The starting design is an antibody Fv modelled against the malolactic regulator from Streptococcus. All structures and binding changes described here are computed predictions, not measurements.

Target: MNLKDLQYFYDLCQLQSYTEVAKLHKVSQPSISYAIKRLEESFNCKLIHHDPSHRSFKLTPQGQILLKHTEKILSEVISTRKEINRSLAQYSTVGFPPIIIQYLFAALNEKDKFDFLKRYALSVVAP

Starting design: VH: EVQLVESGGGLVQPGGSLRLSCAASGFDFDDYSAHWVRQAPGKGLEWVAYIIQGADLISYADSVKGRFTISADTSKNTAYLQMNSLRAEDTAVYYCARGELEFVLILILDYWGQGTLVTVSS VL: DIQMTQSPSSLSASVGDRVTITCRASQSGYSSAAWYQQKPGKAPKLLIYSDDTLESGVPSRFSGSGSGTDFTLTISSLQPEDFATYYCQQSNGKRVTFGQGTKVEIK

Predicted starting complex, target first:
Amino acid sequence: MNLKDLQYFYDLCQLQSYTEVAKLHKVSQPSISYAIKRLEESFNCKLIHHDPSHRSFKLTPQGQILLKHTEKILSEVISTRKEINRSLAQYSTVGFPPIIIQYLFAALNEKDKFDFLKRYALSVVAP
Amino acid sequence: EVQLVESGGGLVQPGGSLRLSCAASGFDFDDYSAHWVRQAPGKGLEWVAYIIQGADLISYADSVKGRFTISADTSKNTAYLQMNSLRAEDTAVYYCARGELEFVLILILDYWGQGTLVTVSS
Amino acid sequence: DIQMTQSPSSLSASVGDRVTITCRASQSGYSSAAWYQQKPGKAPKLLIYSDDTLESGVPSRFSGSGSGTDFTLTISSLQPEDFATYYCQQSNGKRVTFGQGTKVEIK
Repeated sequence: MNLKDLQYFYDLCQLQSYTEVAKLHKVSQPSISYAIKRLEESFNCKLIHHDPSHRSFKLTPQGQILLKHTEKILSEVISTRKEINRSLAQYSTVGFPPIIIQYLFAALNEKDKFDFLKRYALSVVAP
Repeated sequence: EVQLVESGGGLVQPGGSLRLSCAASGFDFDDYSAHWVRQAPGKGLEWVAYIIQGADLISYADSVKGRFTISADTSKNTAYLQMNSLRAEDTAVYYCARGELEFVLILILDYWGQGTLVTVSS
Repeated sequence: DIQMTQSPSSLSASVGDRVTITCRASQSGYSSAAWYQQKPGKAPKLLIYSDDTLESGVPSRFSGSGSGTDFTLTISSLQPEDFATYYCQQSNGKRVTFGQGTKVEIK
């Protein structure tokens, strides 16, 4: 089981089309099918009801459980990246002498009340 | 530092055309989806269209399909909305927003522009 | 298409009140909800995504939940800056849908 397989599973649940997921990721349709098969082997269950006609896409009860947890896992990856990116921005700012930080806050905004102001005690600049 | 600036709004007669621009700075549109969302005076938000250029994925709301065309020019880091056959009901503030793209279909519109007003009136 | 129905369409509340806004999707959920705040004359601002994940810089008095087709935004203790219109949003991968909005006014 890997993160890419979870992403393919999530996208398949949204688009309800192996072909569209394959197009989205610029891979073959078998690549999407193999990802689903790997997940089903990993969890030792069926996740998707396969209907070969024009029928609706359907998740099994186990597939619904996996979908909910998959969304949380992928959202946590997004949240992690956002937090790291904010940390890098704060680190760059903090690397300046205090007077330069004061100038940057005055130039950037007069209303910013984020934890950054609080953490660095720039009360003279804060509104 | 992430910024989106819409332009190209204005007054236009019914049946006319306008082209809206959304200039991005602080990030590359190659790495994010671009969305247009409109708001008629005193009304709620209505999604109009998005483009994910790297995935060749474009989608339109039914209310604008066939009349509006979304595009992007990555060399200018700018998204566009070509609006044709404009109607009075298209009168709105048009916002540009970016969508987080690490997982394409987890749609998060985390930064928005200030909007540009389009008025369709005789 | 997904249709999103918010309830209530407006409410009046006092500073310190607990406020709950609900959103119902017309389709059983393979997708989560996001929540946006909009003040008059301003662009919307992302508050919550994936039902319950706070966007960076959003105060912890905001919380969200979601189950099936029902999604909730809660403000545990309303502050003066929270008087705004709130929108839920969902996507089915092809379309994006916003609720009609809930206006929170000072009582």

Numbering is sequential along each chain. Binder residues are marked HC (heavy chain) or LC (light chain), and unmarked residues belong to the target.

CDR-H3 lies across a largely helical surface. HC Phe103 and HC Ile106 pack against a patch around Leu74 and Ile78, while HC Val104 and HC Leu105 reach Leu24. LC Tyr30 rests on Leu59 and Leu67. Salt bridges join acidic binder residues to Lys72, Arg81 and Lys82, and LC Lys94 to Glu20. The design begins as the current lead, against which each trial is compared.

## Trial 1: CDR-H3, L2 and L3

The combination HC Val104→Asp/HC Leu105→Glu/LC Asp52→Glu/LC Asn92→Ser greatly weakens the predicted interaction and is dropped. The variant has no reliable placement, so its contacts are unknown. In the current lead, both HC residues pack on Leu24, and HC Leu105 also meets Asp11, Gln14 and Leu15. Carboxylates probably suit this partly hydrophobic, partly acidic surface poorly, though the changes at LC Asp52 (paired with Lys72) and LC Asn92 (grazing Gln14) may contribute.

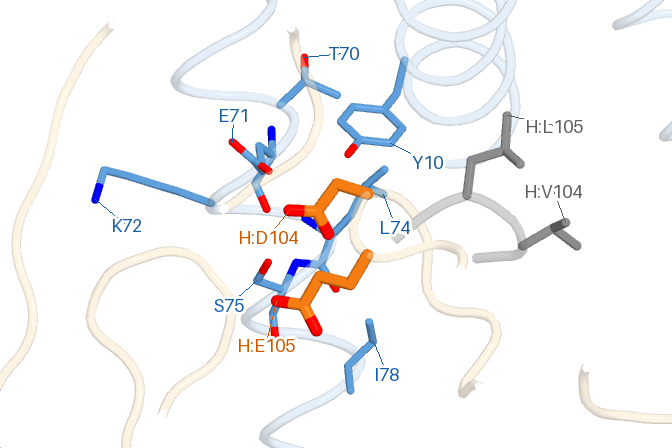
HC Leu105→Glu/HC Val104→Asp laid onto the earlier pose near Tyr10, Glu71, Leu74 and Ile78, with old side chains gray, new ones orange and target residues blue. Throughout, dashed lines are the polar contacts of just the one model drawn; the text goes by what most predictions agree on, which may be fewer bonds.

## Trial 2: CDR-L1

In the LC Gly29→Ser variant, the modelled hold on the target is stronger, and it becomes the current lead. Neither residue makes steady target contact. Nearby, new hydrogen bonds link LC Tyr30 to the Leu59 backbone, LC Ser31 to Gln14 and LC Ser50 to Glu71, while LC Ser32 loses its backbone bond to Glu71. Replacing flexible glycine may act indirectly by settling the loop.

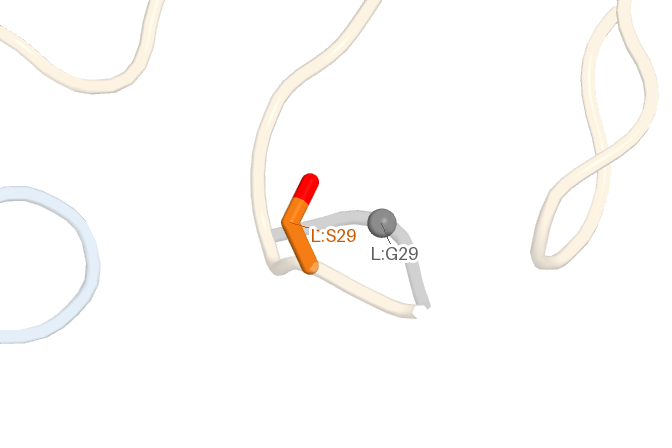
LC Gly29→Ser, with no target residue close enough to draw.

## Trial 3: CDR-H3 and L1

The HC Ile108→Ser/HC Asp110→Gly/LC Ser32→Lys substitutions severely compromise predicted affinity and are discarded. No dependable pose emerges. They remove the side chains that graze Ile78, pair with Lys82 and hydrogen-bond to Glu71, respectively. Lysine complements Glu71 in charge but may be too long here; the individual effects cannot be separated.

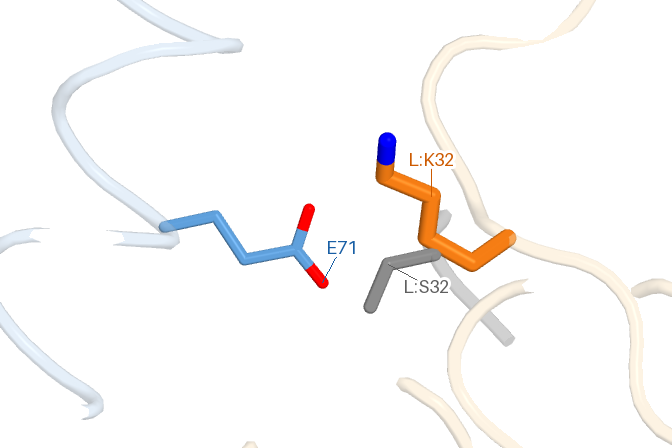
LC Ser32→Lys beside Glu71.

## Trial 4: CDR-H3, L1 and L2

If HC Phe103→Tyr/LC Ser31→Leu/LC Ser32→Asp/LC Ser56→Thr is introduced, the prediction is a large impairment, so the current lead stands. HC Tyr103 keeps the packing on Gln7, Leu74, Val77 and Ile78. The three LC positions trade hydrogen bonds to Gln14, Glu71 and Arg86 for simple packing, and LC Tyr30 loses its links to Gln14, Phe57 and the Leu59 backbone. Repulsion between LC Asp32 and Glu71 is one plausible contributor.

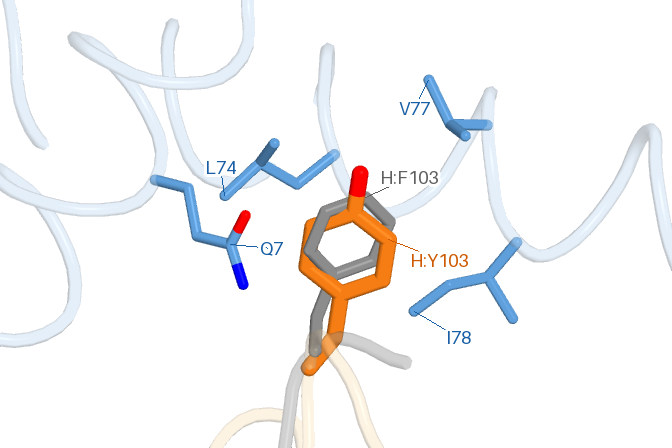
HC Phe103→Tyr among Gln7, Leu74, Val77 and Ile78.

## Trial 5: CDR-L3

Given LC Val96→Ala, the binder is expected to bind about as well, and the substitution is not kept. Neither side chain steadily touches the target. LC Tyr49 gains packing on Lys82 and LC Asn92 a hydrogen bond to Gln14. LC Tyr30 sheds the same links as in trial 4, suggesting that their loss alone does not explain that decline.

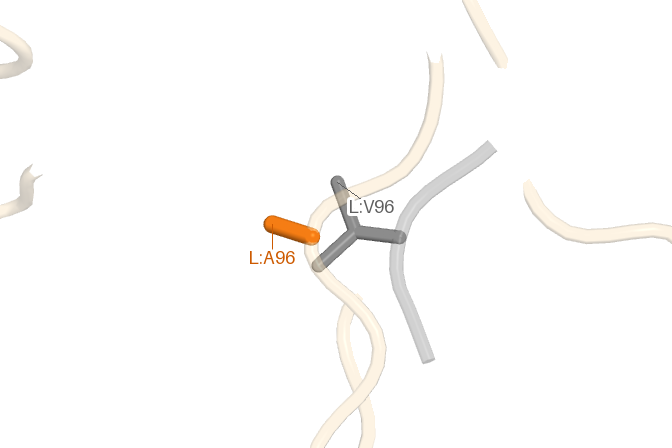
LC Val96→Ala, with no target residue within drawing range.

## Trial 6: CDR-H3

HC Asp110→Glu leaves the predicted interaction essentially alone and is not adopted. Both residues form a salt bridge with Lys82, whose flexible side chain presumably accommodates either length of acid.

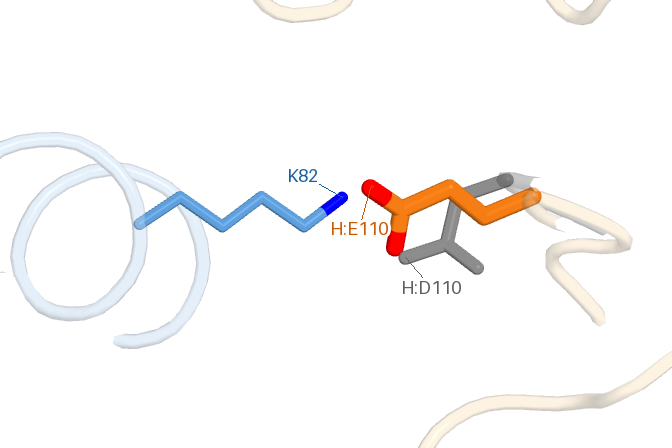
HC Asp110→Glu next to Lys82.

## Trial 7: CDR-L2

In the LC Asp52→Gly variant, the computed hold is about the same, and the current lead is retained. The salt bridge to Lys72 disappears, while LC Tyr49 gains a hydrogen bond to the Ser79 backbone. Either the bridge is worth little or the new bond offsets its loss.

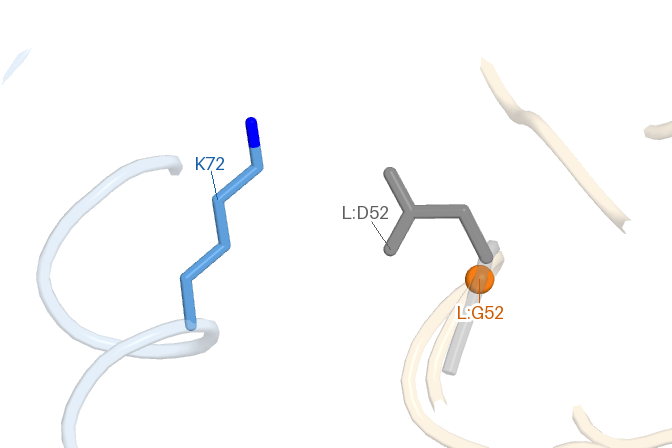
LC Asp52→Gly near Lys72.

## Trial 8: CDR-H3, L1 and the LC framework

The HC Leu105→Val/HC Ile108→Trp/LC Ser32→His/LC Tyr49→Thr substitutions sharply reduce predicted affinity and are set aside. HC Val105 packs on and backbone-bonds to Asp11 but no longer reaches Gln14, Leu15 or Leu24. HC Trp108 and LC His32 both press on Glu71, which loses its hydrogen bond from LC position 32. LC Thr49 gives up the tyrosine's packing on Ser75 and Ile78.

HC Val104 also moves from Leu24 toward Gln7, Tyr10 and Asp11, and HC Ile106 leaves Leu74. The combined changes in size appear to displace CDR-H3.

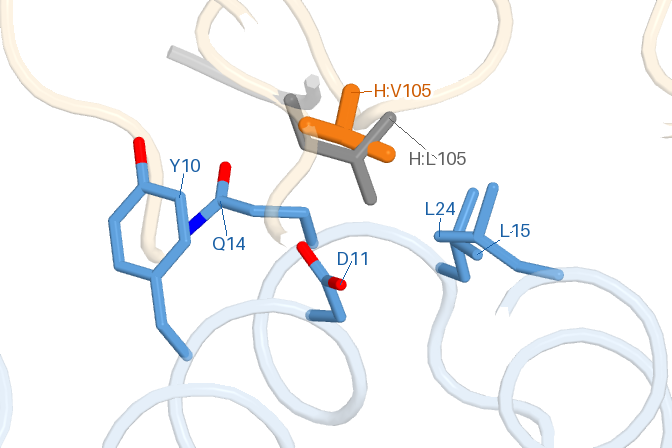
HC Leu105→Val with Tyr10, Asp11, Gln14, Leu15 and Leu24.

## Trial 9: CDR-H2, H3, L1 and L3

With HC Gly54→Pro/HC Phe103→Leu/LC Tyr30→Glu/LC Ser91→Thr, the computed verdict is a large impairment, and none is carried forward. LC Glu30 retains only Leu67, whereas tyrosine also packs on Cys13, Phe57 and Leu59 and hydrogen-bonds to Gln14 and Leu59. HC Pro54 touches Lys26 without glycine's backbone hydrogen bond. HC Leu103 keeps the same partners, and LC Thr91 loses a marginal contact with Gln14.

Packing by HC Leu105 and HC Ile106 also thins. Replacing an aromatic ring with a charge in a hydrophobic site is a likely cost, although it is not tested alone.

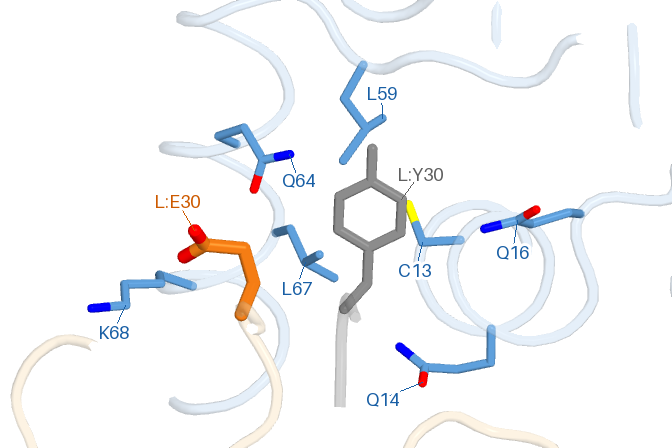
LC Tyr30→Glu near Cys13, Gln14, Leu59 and Leu67.

## Trial 10: CDR-H3 and L3

Given HC Leu101→Arg/HC Leu107→Met/LC Lys94→Arg, the binder is predicted to bind better, and all three enter the current lead. By this stage LC Lys94 only brushes Leu15. Arginine packs on Leu15, hydrogen-bonds to its backbone and restores the salt bridge with Glu20, a combination suited to its broad guanidinium group. HC Arg101 merely grazes Arg81, and HC Met107 makes no steady contact.

Elsewhere, LC Ser32 regains its backbone bond to Glu71, HC Val104 eases off Leu24, and the bonds that LC Tyr30 and LC Ser31 gained in trial 2 lapse. The contacts point toward LC Arg94 without isolating it.

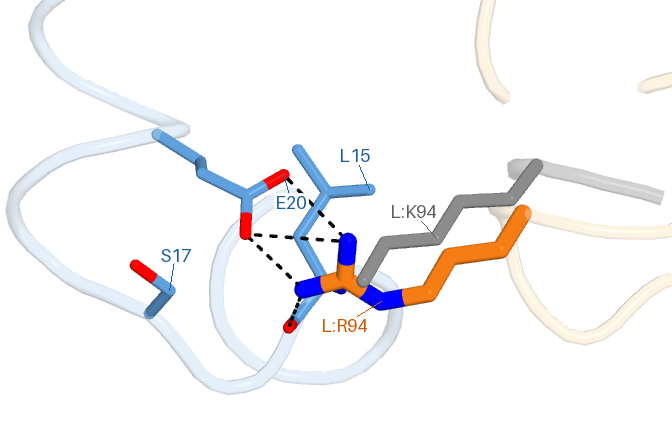
LC Lys94→Arg with Leu15, Ser17 and Glu20.

## Trial 11: CDR-H3

HC Leu109→Phe makes little difference to the modelled interaction and is not kept. Neither residue steadily contacts the target, so the larger ring apparently adds nothing to the interface.

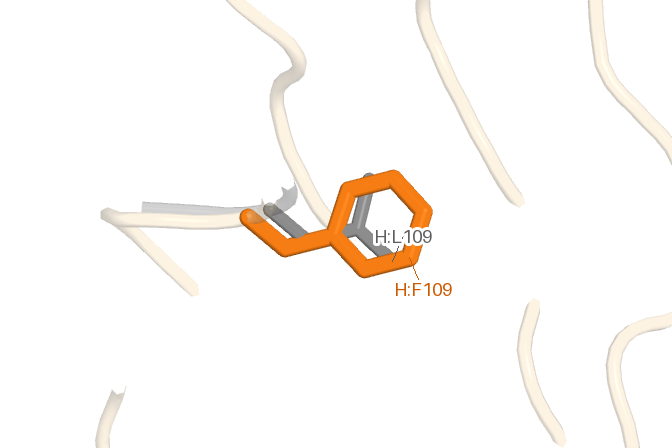
HC Leu109→Phe, with no target residue near enough to show.

## Trial 12: CDR-H2

In the HC Ala55→Ser variant, the predicted hold is roughly unchanged, and the current lead stays. Both small side chains pack on Leu24. A new salt bridge between HC Asp31 and Lys111, and packing of HC Leu57 on Leu15, bring no clear benefit.

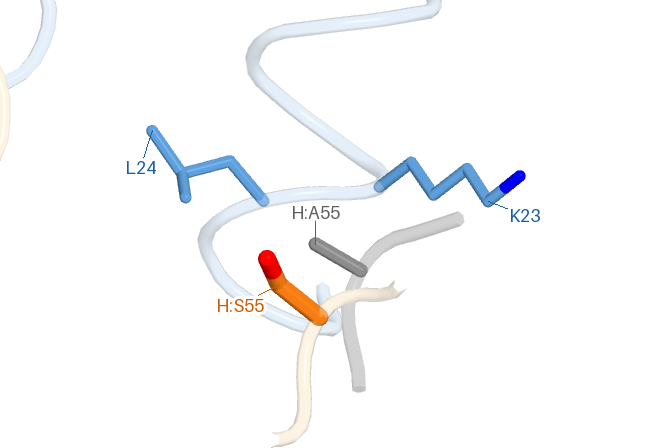
HC Ala55→Ser beside Lys23 and Leu24.

## Trial 13: CDR-H2 and H3

The HC Asp56→Gly/HC Glu100→Asp/HC Asp110→Leu substitutions compromise predicted affinity and are dropped. HC position 56 still skims Lys23, and HC position 100 still packs on Ile78. HC Leu110 touches Lys82 but cannot pair with its charge. HC Val104 returns to Leu24, while LC Tyr30 leaves Cys13 and LC Tyr49 leaves Ile78. Since glutamate is tolerated at HC position 110, losing the charge there is a reasonable, unproven explanation.

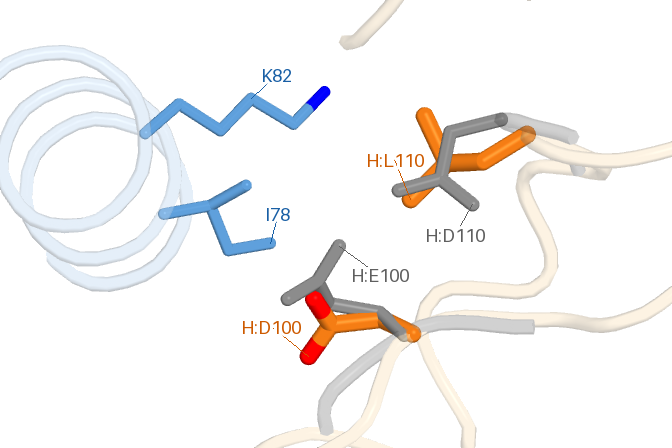
HC Glu100→Asp/HC Asp110→Leu with Ile78 and Lys82.

## Trial 14: CDR-L3

If LC Arg94→Ser is introduced, the predicted result is impaired binding, so arginine stays. The short, neutral serine loses both the Glu20 salt bridge and the packing and hydrogen bond at Leu15. This single substitution supports a real contribution from LC Arg94 in the model, though it does not compare arginine with lysine.

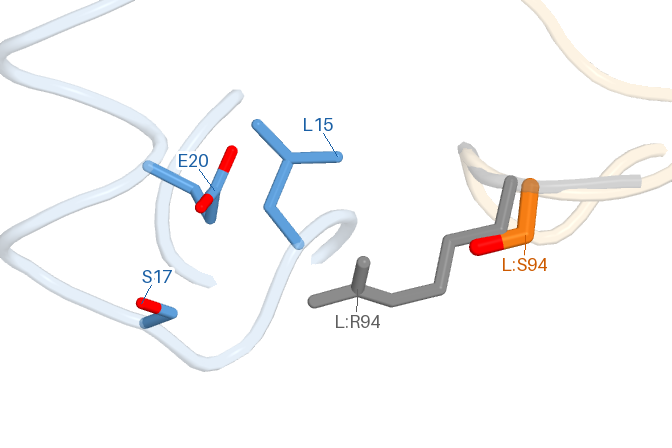
LC Arg94→Ser near Leu15, Ser17 and Glu20.

## Trial 15: CDR-H2

Given HC Gly54→Ser, the binder is expected to bind much as before, and glycine is retained. The hydrogen bond to Lys26 comes from the binder's backbone and survives the added side chain, unlike in the proline variant of trial 9.

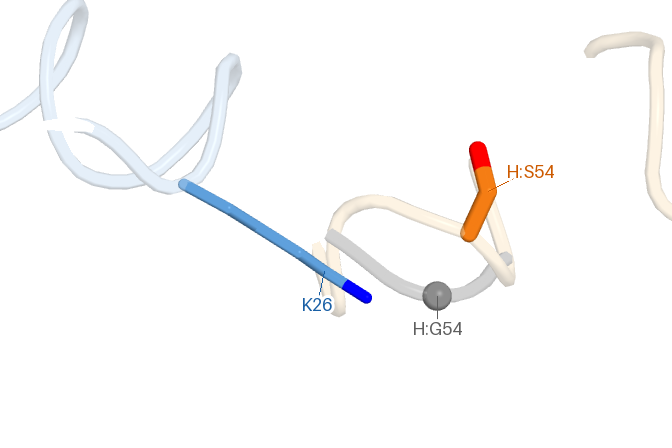
HC Gly54→Ser next to Lys26.

## Trial 16: CDR-H3

HC Ile106→Phe leaves the computed interaction about the same and is not adopted. Phenylalanine preserves the packing on Tyr10, Leu74 and Ile78 and extends to Glu71. The site seems to accept either hydrophobic shape without rewarding extra bulk.

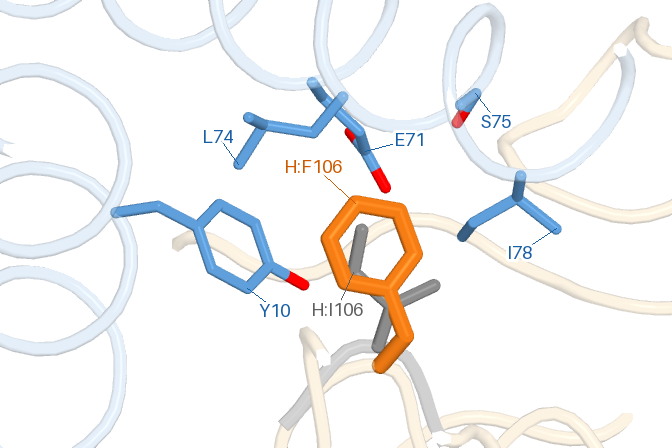
HC Ile106→Phe among Tyr10, Glu71, Leu74, Ser75 and Ile78.

## Trial 17: CDR-H2 and H3

In the HC Ala55→Ser/HC Leu57→Arg/HC Glu100→Asp/HC Val104→Pro variant, the predicted hold is stronger, and it becomes the current lead. HC Leu57 only grazes Glu20 and Leu24, whereas arginine packs on Leu15 and Leu24 and forms a salt bridge with Glu20. HC Ser55 and HC Asp100 keep their packing on Leu24 and Ile78. HC Pro104 exchanges a faint contact with Leu24 for one with Gln7, and HC Glu102 gains packing on Arg81.

HC Ala55→Ser is neutral alone, and HC Glu100→Asp also appears in a weaker variant. HC Arg57 is therefore the most plausible contributor, although proline may help by stiffening CDR-H3.

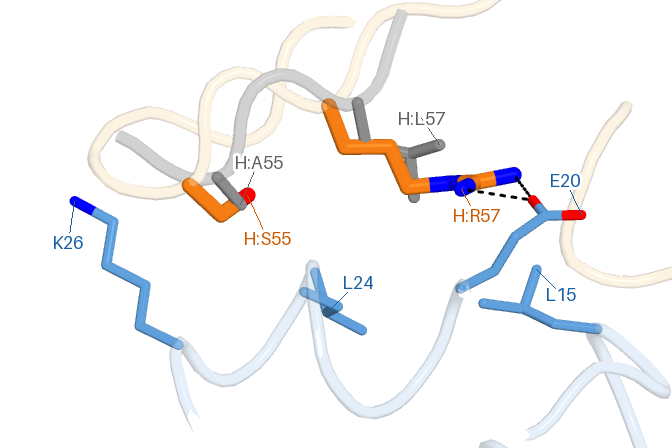
HC Leu57→Arg/HC Ala55→Ser with Leu15, Glu20, Leu24 and Lys26.

## The resulting design

The trial 17 variant is the best overall, combining the substitutions of trials 2, 10 and 17. Its interface is confidently modelled, and its predicted binding is far better than that of the starting design.

Final design: VH: EVQLVESGGGLVQPGGSLRLSCAASGFDFDDYSAHWVRQAPGKGLEWVAYIIQGSDRISYADSVKGRFTISADTSKNTAYLQMNSLRAEDTAVYYCARGDREFPLIMILDYWGQGTLVTVSS VL: DIQMTQSPSSLSASVGDRVTITCRASQSSYSSAAWYQQKPGKAPKLLIYSDDTLESGVPSRFSGSGSGTDFTLTISSLQPEDFATYYCQQSNGRRVTFGQGTKVEIK

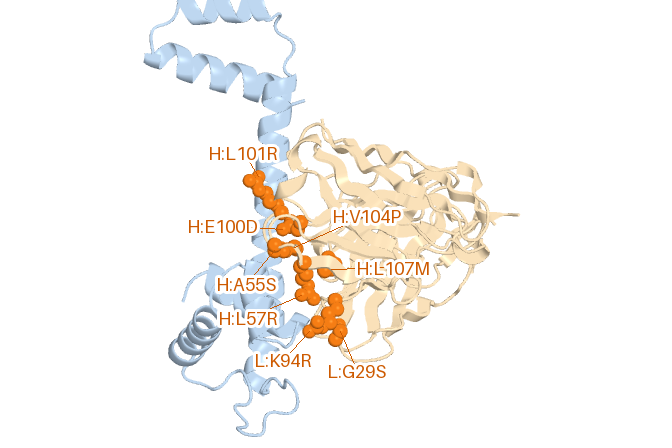
The final complex, with the target pale blue, the binder pale orange and side chains that differ from the start as orange spheres.

## What the target wants

The predictions favor a hydrophobic core in CDR-H3: HC Phe103 and isoleucine or phenylalanine at HC position 106 over Leu74 and Ile78, with HC Leu105 reaching Leu15 and Leu24. Aromatic LC Tyr30 covers the Cys13, Phe57, Leu59 and Leu67 patch, and LC Tyr49 rests on Ser75 and Ile78.

Around this core, they favor complementary charge. Arginines at LC position 94 and, less certainly, HC position 57 pair with Glu20 while packing on Leu15. Acids at HC positions 102 and 110 and LC position 55 meet Arg81 and Lys82, whereas the bridge to Lys72 appears dispensable. Small residues suit LC position 32 beside Glu71 and HC positions 54 and 55 beside Lys26 and Leu24. Serine is preferred to glycine at LC position 29, despite making no steady contact.

Changes to avoid are acids at HC positions 104 and 105 or LC position 30, bulky or charged residues at LC position 32, loss of the acid at HC position 110, and shortening LC Arg94 to serine. Only the last is tested alone; the other cautions are inferred from combined substitutions.